Designing a minibinder for the phosphocarrier protein HPr

Target, HPr from Micrococcales: MLERRVTVAIAEGLHARPAAMFAKLAGEQSAKVTIGKVGGEQVATDSILGVMTLGAGFGDVVLLQADDEGAAEALAVLAEYLATED

Starting binder, 67 residues: MKKKSDSEAEELKELLRIIREDEKEYRRIVRKSSDGDRSIKRIIKLLNELRELYDELKDELDRLSSQ

Backbone model:
Amino acid sequence: MLERRVTVAIAEGLHARPAAMFAKLAGEQSAKVTIGKVGGEQVATDSILGVMTLGAGFGDVVLLQADDEGAAEALAVLAEYLATED
Amino acid sequence: MKKKSDSEAEELKELLRIIREDEKEYRRIVRKSSDGDRSIKRIIKLLNELRELYDELKDELDRLSSQ
Repeated sequence: MLERRVTVAIAEGLHARPAAMFAKLAGEQSAKVTIGKVGGEQVATDSILGVMTLGAGFGDVVLLQADDEGAAEALAVLAEYLATED
Repeated sequence: MKKKSDSEAEELKELLRIIREDEKEYRRIVRKSSDGDRSIKRIIKLLNELRELYDELKDELDRLSSQ
């Protein structure tokens, strides 16, 4: 079981368009990743609407979790997207 | 085909496909919910936002195809 904390650097946060891109990236990974705000419920990352329900905005800290084979790579890819998209 | 010669158009097509699949899944959830007052209203609002994104991406794809 691996986890990663990421501060969202996407100016508009995880609304419709960034959420769709994030979910597409998540669906390309071999490991299943979940995402949630700190203290919040974890949701699947390969559902656009699921990601949108987080209401994660610019500067929010989110927790990514995965424990399948390939988890380390999947977490790195998704964390990088959240941290560098502007 | 997995070539990236038209990489922008291919990404838009894939996004449109994913959006449509996600919308279908959540429409089923909404249709089966009888009393999800606040949570259903929020899901419906998000579905409307996703539909707007779909239309926007479709317009972008159409513009790329007409170049």

The site on HPr is mostly helical. Ile48, Leu49 and Met52 form a hydrophobic patch flanked by Ser47 and Thr53, while Ala16, Ala20, Met21 and Ala23 lie beside the positively charged Arg17 and Lys24. The binder meets this surface with two helices. Each candidate is made from, and compared with, the best design so far, called the parent. All structures and binding effects here come from computation, not measurement.

1. Any binding penalty from Glu14Tyr + Ile19Trp + Asp22Asn? Result: Yes, a large predicted penalty. In the parent's first helix, Glu14 rests against target Lys24, Ile19 meets target Ile48, and Asp22 hydrogen-bonds to target Ser47 and the backbone of Ile48 and Leu49. The candidate cannot be placed reliably on HPr. Losing the aspartate's charge or adding bulky rings could be responsible, but the effects cannot be separated.

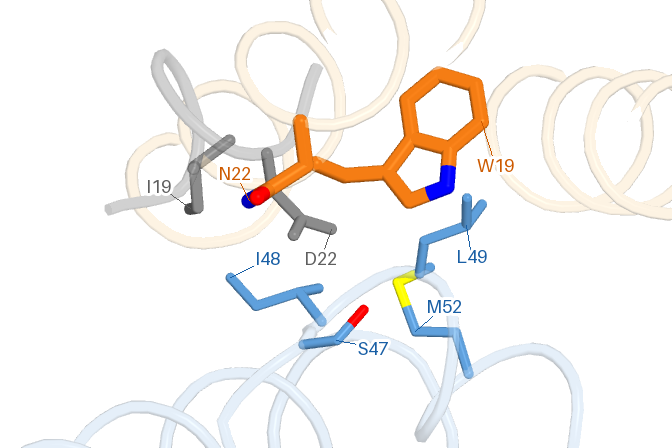
Asp22Asn and Ile19Trp near target Ser47, Ile48, Leu49 and Met52, with old side chains gray, new ones orange and target residues blue. Here and below, any dashes link polar atoms that lie close in one sampled model; only those that persist from model to model count as bonds in the text.

2. True or false: Glu11Phe + Ile18Thr + Arg42Phe weakens binding to HPr? Result: True, modelled binding is weaker. Binder Phe11 gains contact with target Met21 and Lys24, but Thr18 no longer reaches that lysine, and Phe42 lacks the arginine's hydrogen bond to the target's Thr53 backbone. Binder Glu14 and Leu15 also lose contact with target Lys24 and Met21, respectively. The losses apparently outweigh the gain.

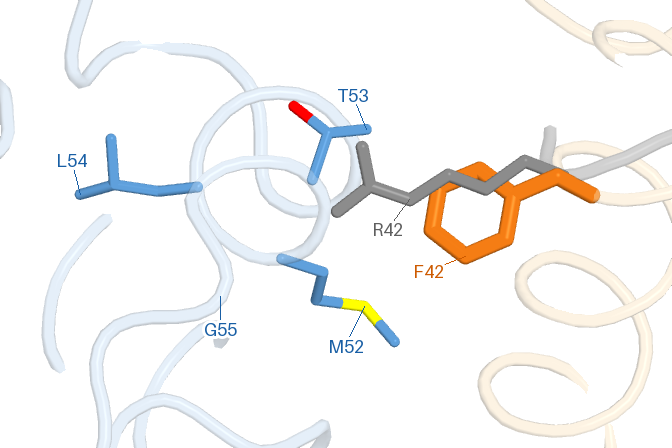
Arg42Phe beside target Met52, Thr53, Leu54 and Gly55.

3. Is Arg42Leu + Leu53Asp + Glu60Trp a gain or a loss for binding? Result: A large loss is predicted. No dependable bound arrangement emerges. These second-helix mutations remove the side chains that bond to target Thr53 and Arg17, and put a charge where binder Leu53 lies against target Ala16 and Arg17. Any of them could contribute.

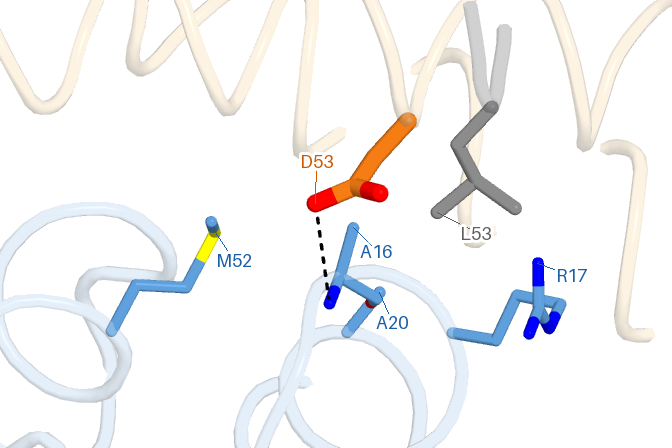
Leu53Asp with target Ala16, Arg17, Ala20 and Met52.

4. Should we expect Ile19Met + Glu49Gln + Leu53Gln to boost binding? Result: No, expect a steep decline. The parent's Ile19 touches target Ile48, while its Glu49 only grazes target Ala16 and Met52. A polar glutamine may be a poor substitute for binder Leu53 against target Ala16, but the candidate's placement is too uncertain to show which mutation matters.

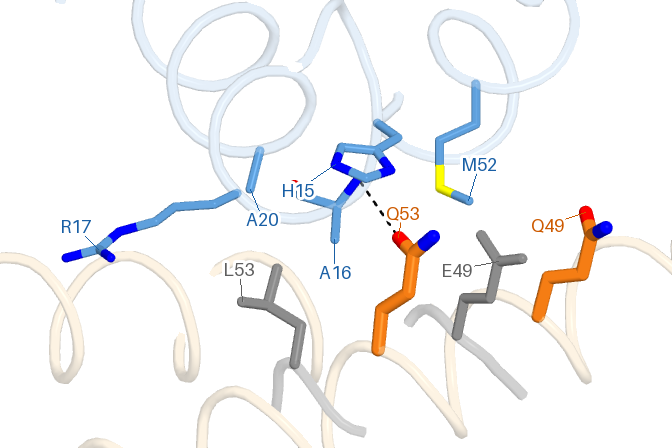
Leu53Gln and Glu49Gln near target His15, Ala16, Arg17, Ala20 and Met52.

5. Any binding penalty from Ile18Met? Result: None; the prediction is a bonus. This first-helix position keeps its contacts with target Lys24 and Ile48 and now reaches Ala23 too. Methionine is longer and more flexible than isoleucine, which probably helps it fill this space. The gain comes even though binder Ile19 leaves target Ile48 and binder Tyr26 loses its hydrogen bond to target Ser47. This candidate becomes the parent.

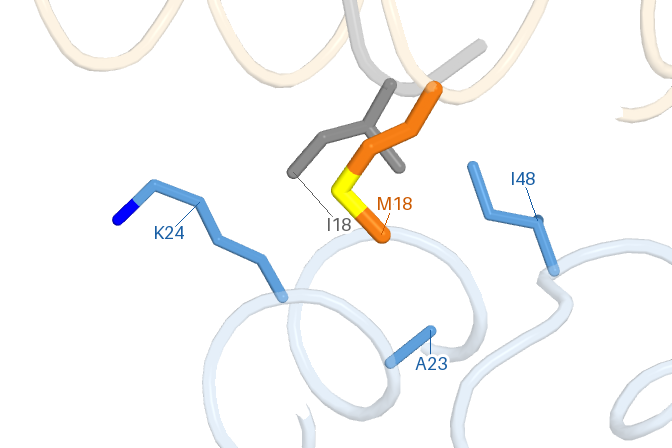
Ile18Met among target Ala23, Lys24 and Ile48.

6. True or false: Ser5Gln makes the design a weaker binder? Result: False; its computed binding barely shifts. Position 5 is early in the binder's first helix, where neither polar side chain keeps contact with HPr. The parent retains serine.

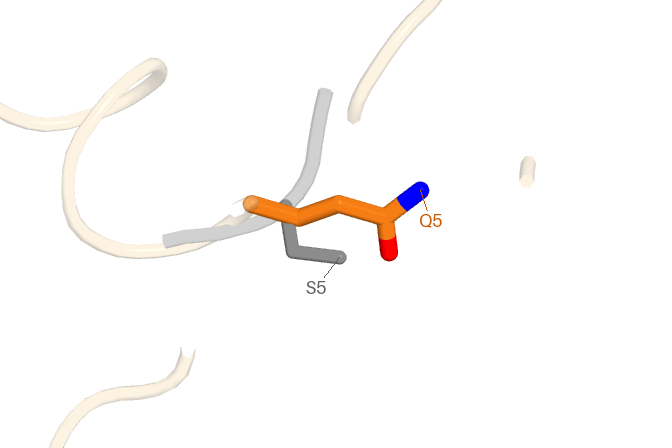
Ser5Gln, with no target residue close enough to draw.

7. Would you call Met1His a gain or a loss? Result: Seemingly neither; the prediction is a wash. The binder's first residue sits in a loop and has no lasting contact with the target in either form. The mutation is not kept.

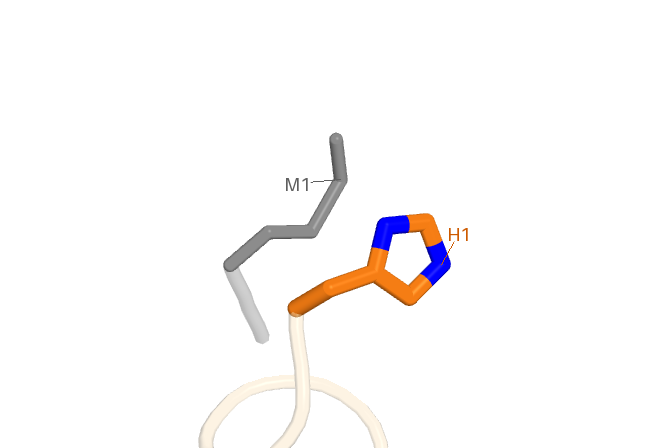
Met1His, with no target residue within drawing range.

8. Should we expect Lys13Arg to boost binding? Result: No, expect essentially no change. This swap preserves a positive charge on the binder's first helix, and neither side chain steadily engages HPr. The parent stands.

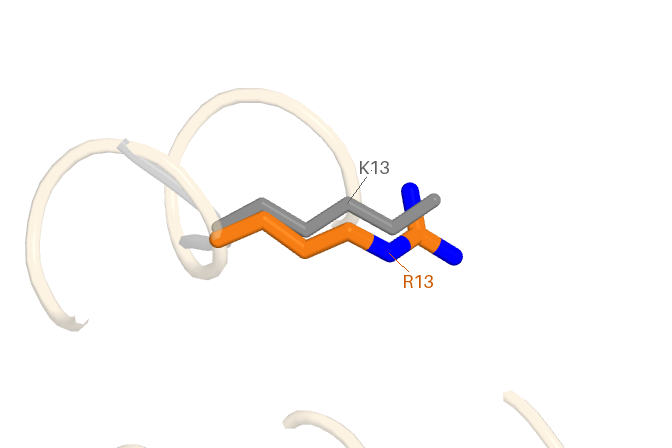
Lys13Arg, with no target residue near enough to appear.

9. Does Leu53Phe carry a binding penalty? Result: None is predicted, and no bonus either. On the binder's second helix, the ring preserves leucine's contacts with target Ala16 and Arg17 and adds Ala20. There seems to be room for a larger hydrophobic residue, but the added contact brings no clear benefit, so leucine stays.

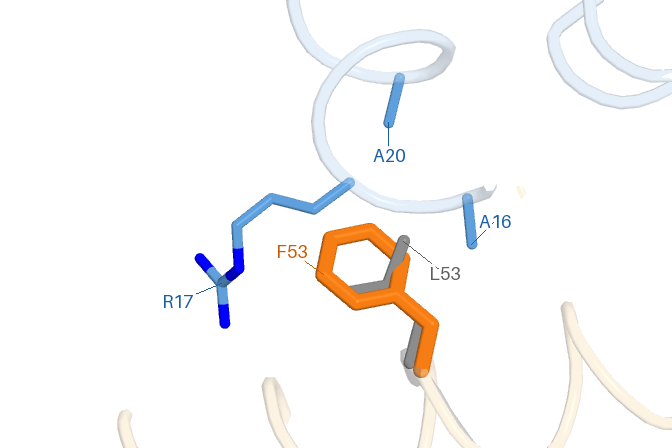
Leu53Phe beside target Ala16, Arg17 and Ala20.

10. True or false: Leu46Thr weakens binding? Result: True, predicted binding becomes much weaker. Binder Leu46, on the second helix, nestles against target Leu49, Met52 and Thr53. Threonine touches the same residues, so the contacts alone do not explain the drop. A shorter, partly polar side chain may cover this greasy surface less well.

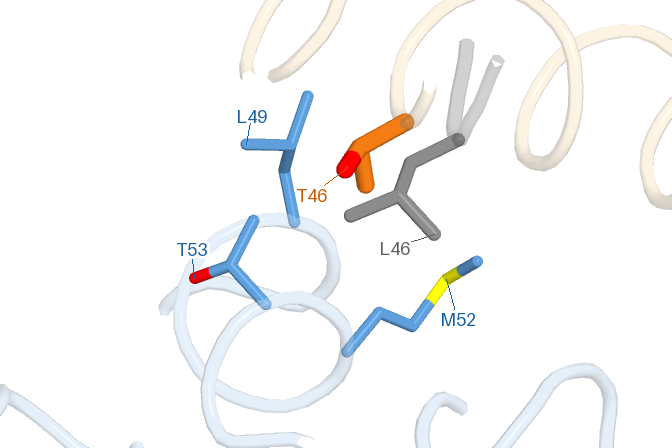
Leu46Thr against target Leu49, Met52 and Thr53.

11. Is Leu46Val a gain or a loss for binding? Result: A heavy loss, as modelled. Valine still meets target Leu49 and Met52 but misses Thr53. Elsewhere, binder Asp22 loses packing against target Ile48, and binder Leu57 settles against target Arg17. Since valine is nonpolar, polarity alone cannot explain both results at position 46. Valine and threonine are both short and branched near the backbone, suggesting that leucine's reach, or its better fit to a helix, is what counts.

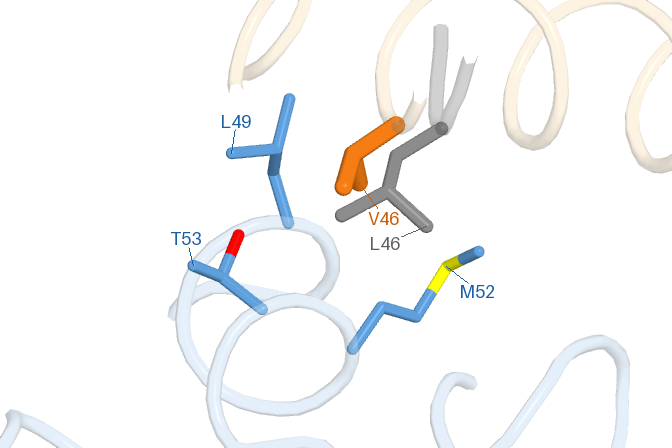
Leu46Val against target Leu49, Met52 and Thr53.

12. Should we expect a boost from Tyr26Phe + Ser39Arg + Leu57Phe? Result: No, expect about the same binding. Binder Phe26 lies against target Leu49 as tyrosine does, suggesting that the hydroxyl is dispensable, and Arg39 makes no lasting contact. Binder Phe57 spreads over target Arg17, Ala20 and Met21, where leucine only brushes Arg17. Binder Asp22 shifts its packing from target Ile48 to Leu49. None of these mutations is carried forward.

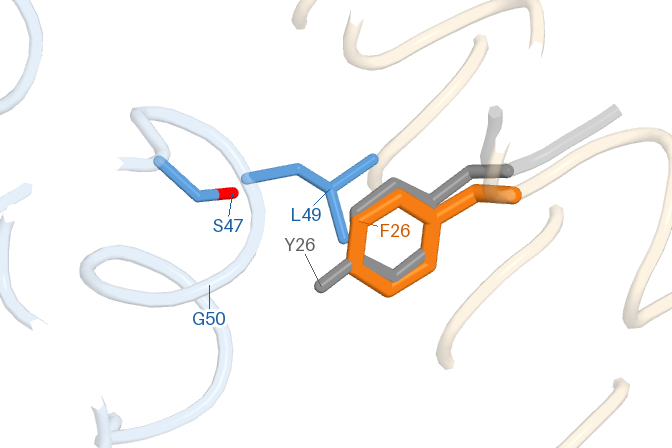
Tyr26Phe near target Ser47, Leu49 and Gly50.

13. Any binding penalty from Leu53Asp alone? Result: Yes, a severe one is computed. Aspartate still touches target Ala16 but trades packing against Arg17 for a hydrogen bond to its backbone, with no salt bridge. Target Ile48 also loses binder Leu50 while regaining Ile19. The likely cost is putting a charge where leucine or phenylalanine provides nonpolar cover. A nearby arginine does not guarantee that an acid will suit a position.

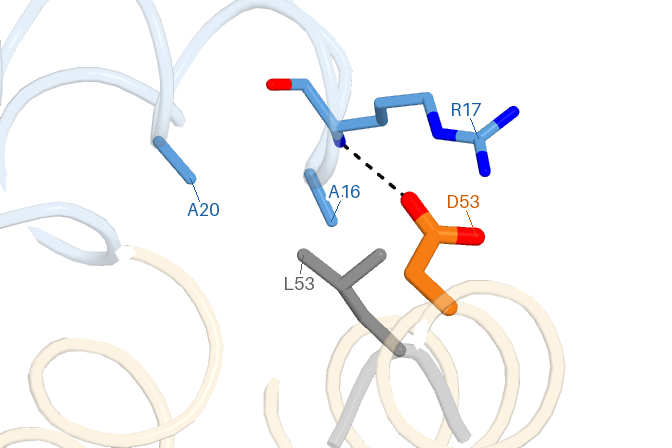
Leu53Asp beside target Ala16, Arg17 and Ala20.

14. True or false: Leu15Ser loosens the binder's hold on HPr? Result: True, the predicted hold is far weaker. From the first helix, leucine covers target Ala20, Met21 and Lys24. Small, polar serine only skims target Met21, Lys24 and Ile48, probably leaving a hydrophobic surface poorly filled.

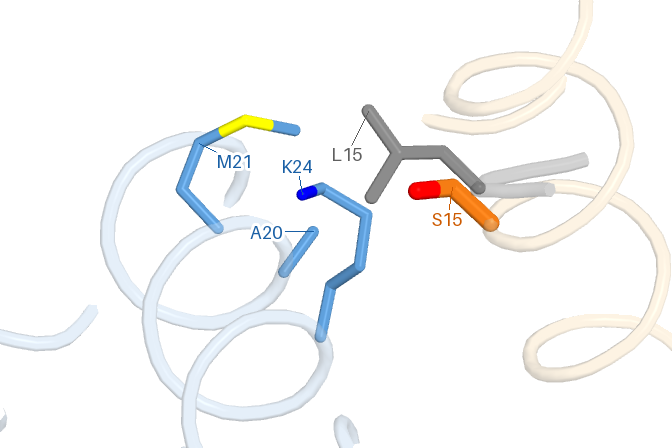
Leu15Ser with target Ala20, Met21 and Lys24.

15. Would you judge Ile43Phe + Leu50Gly + Glu56Asp a gain or a loss? Result: The prediction is a large loss. Binder Leu50 presses against target Ile48 and Leu49, whereas glycine hardly reaches the patch. Binder positions 43 and 56 lose light contacts with target Leu49 and Arg17. Among other shifts, binder Arg42 and Leu47 lose packing against target Thr53 and Leu49, respectively. Glycine is a plausible cause, since it removes a side chain and tends to destabilize helices, but it is not tested alone.

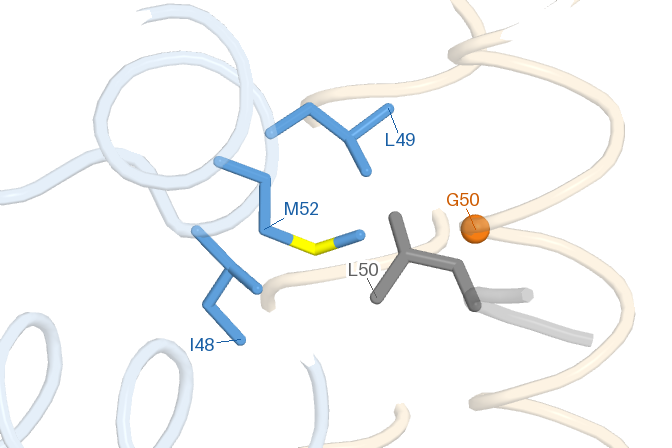
Leu50Gly near target Ile48, Leu49 and Met52.

16. Should we expect Glu11Asp + Glu25Lys + Asp59Gly to boost binding? Result: Yes, a boost is predicted. The parent's Glu11, on the first helix, leans against target Met21 and Lys24. The shorter aspartate gives up Met21 but forms a salt bridge with Lys24, perhaps because its charge is better positioned. Binder positions 25 and 59 have no stable target contact before or after. The salt bridge is thus an attractive explanation, although the other mutations could act indirectly. All three pass into the new parent.

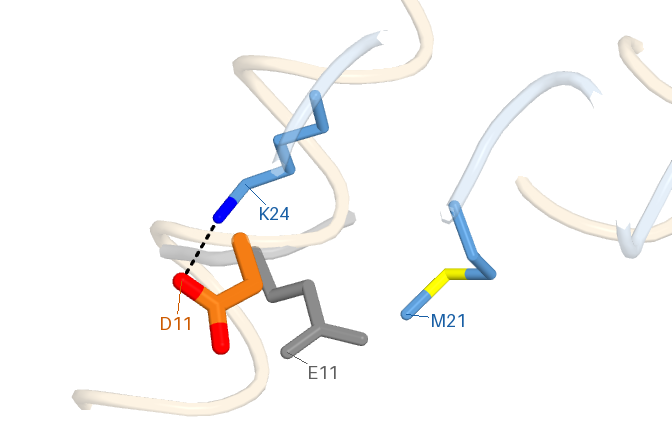
Glu11Asp beside target Met21 and Lys24.

17. Any binding penalty from Tyr26Phe + Leu57Phe + Ser65Leu? Result: None is expected, and no bonus either. As in candidate 12, binder Phe26 stays on target Leu49, binder Phe57 reaches target Arg17, Ala20 and Met21, and binder Asp22 moves its packing from target Ile48 to Leu49. Binder Leu65 makes no sustained contact. Wider contact again brings no clear advantage, and the parent is unchanged.

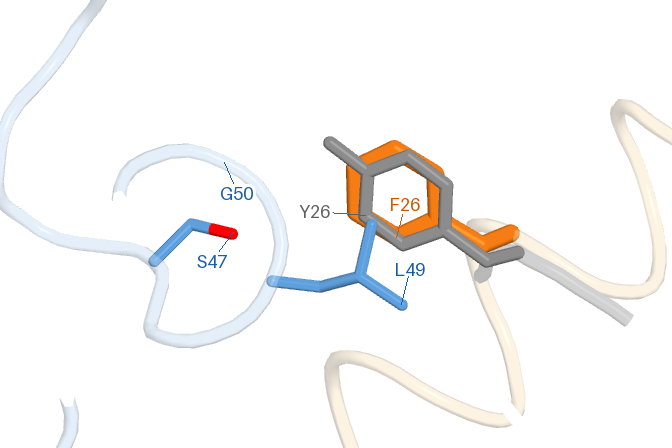
Tyr26Phe with target Ser47, Leu49 and Gly50.

The best design is candidate 16, which carries Glu11Asp + Ile18Met + Glu25Lys + Asp59Gly and is predicted to bind far better than the starting binder.

Final sequence: MKKKSDSEAEDLKELLRMIREDEKKYRRIVRKSSDGDRSIKRIIKLLNELRELYDELKGELDRLSSQ

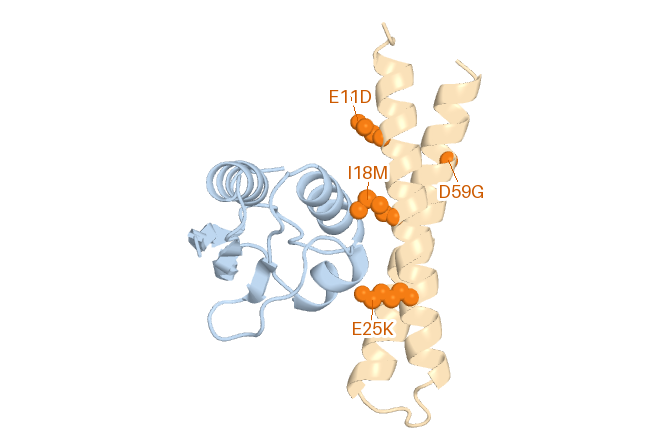
The final complex, with HPr pale blue, the binder pale orange and side chains that differ from the start as orange spheres.

Against HPr, the predictions favor hydrophobic side chains with enough reach. Binder Leu15 covers target Ala20 and Met21, binder Met18 spans target Ala23, Lys24 and Ile48, and binder Leu46 sits on target Leu49, Met52 and Thr53. Binder position 53 accepts leucine or phenylalanine against target Ala16 and Arg17. Binder Leu50 also looks worth keeping, though the evidence comes from combined mutations.

Around this core, the favored design makes polar contacts, none tested in isolation. Its Asp22 hydrogen-bonds to target Ser47 and the neighboring backbone, and its Arg42 to the backbone of target Thr53. Its Asp11 pairs with target Lys24, and its Glu56 and Glu60 with target Arg17.

On the binder, the predictions argue against serine at 15, short branched residues at 46 and aspartate at 53. They show little reward for extra aromatic bulk at 53 or 57, or for the single swaps tried away from the interface.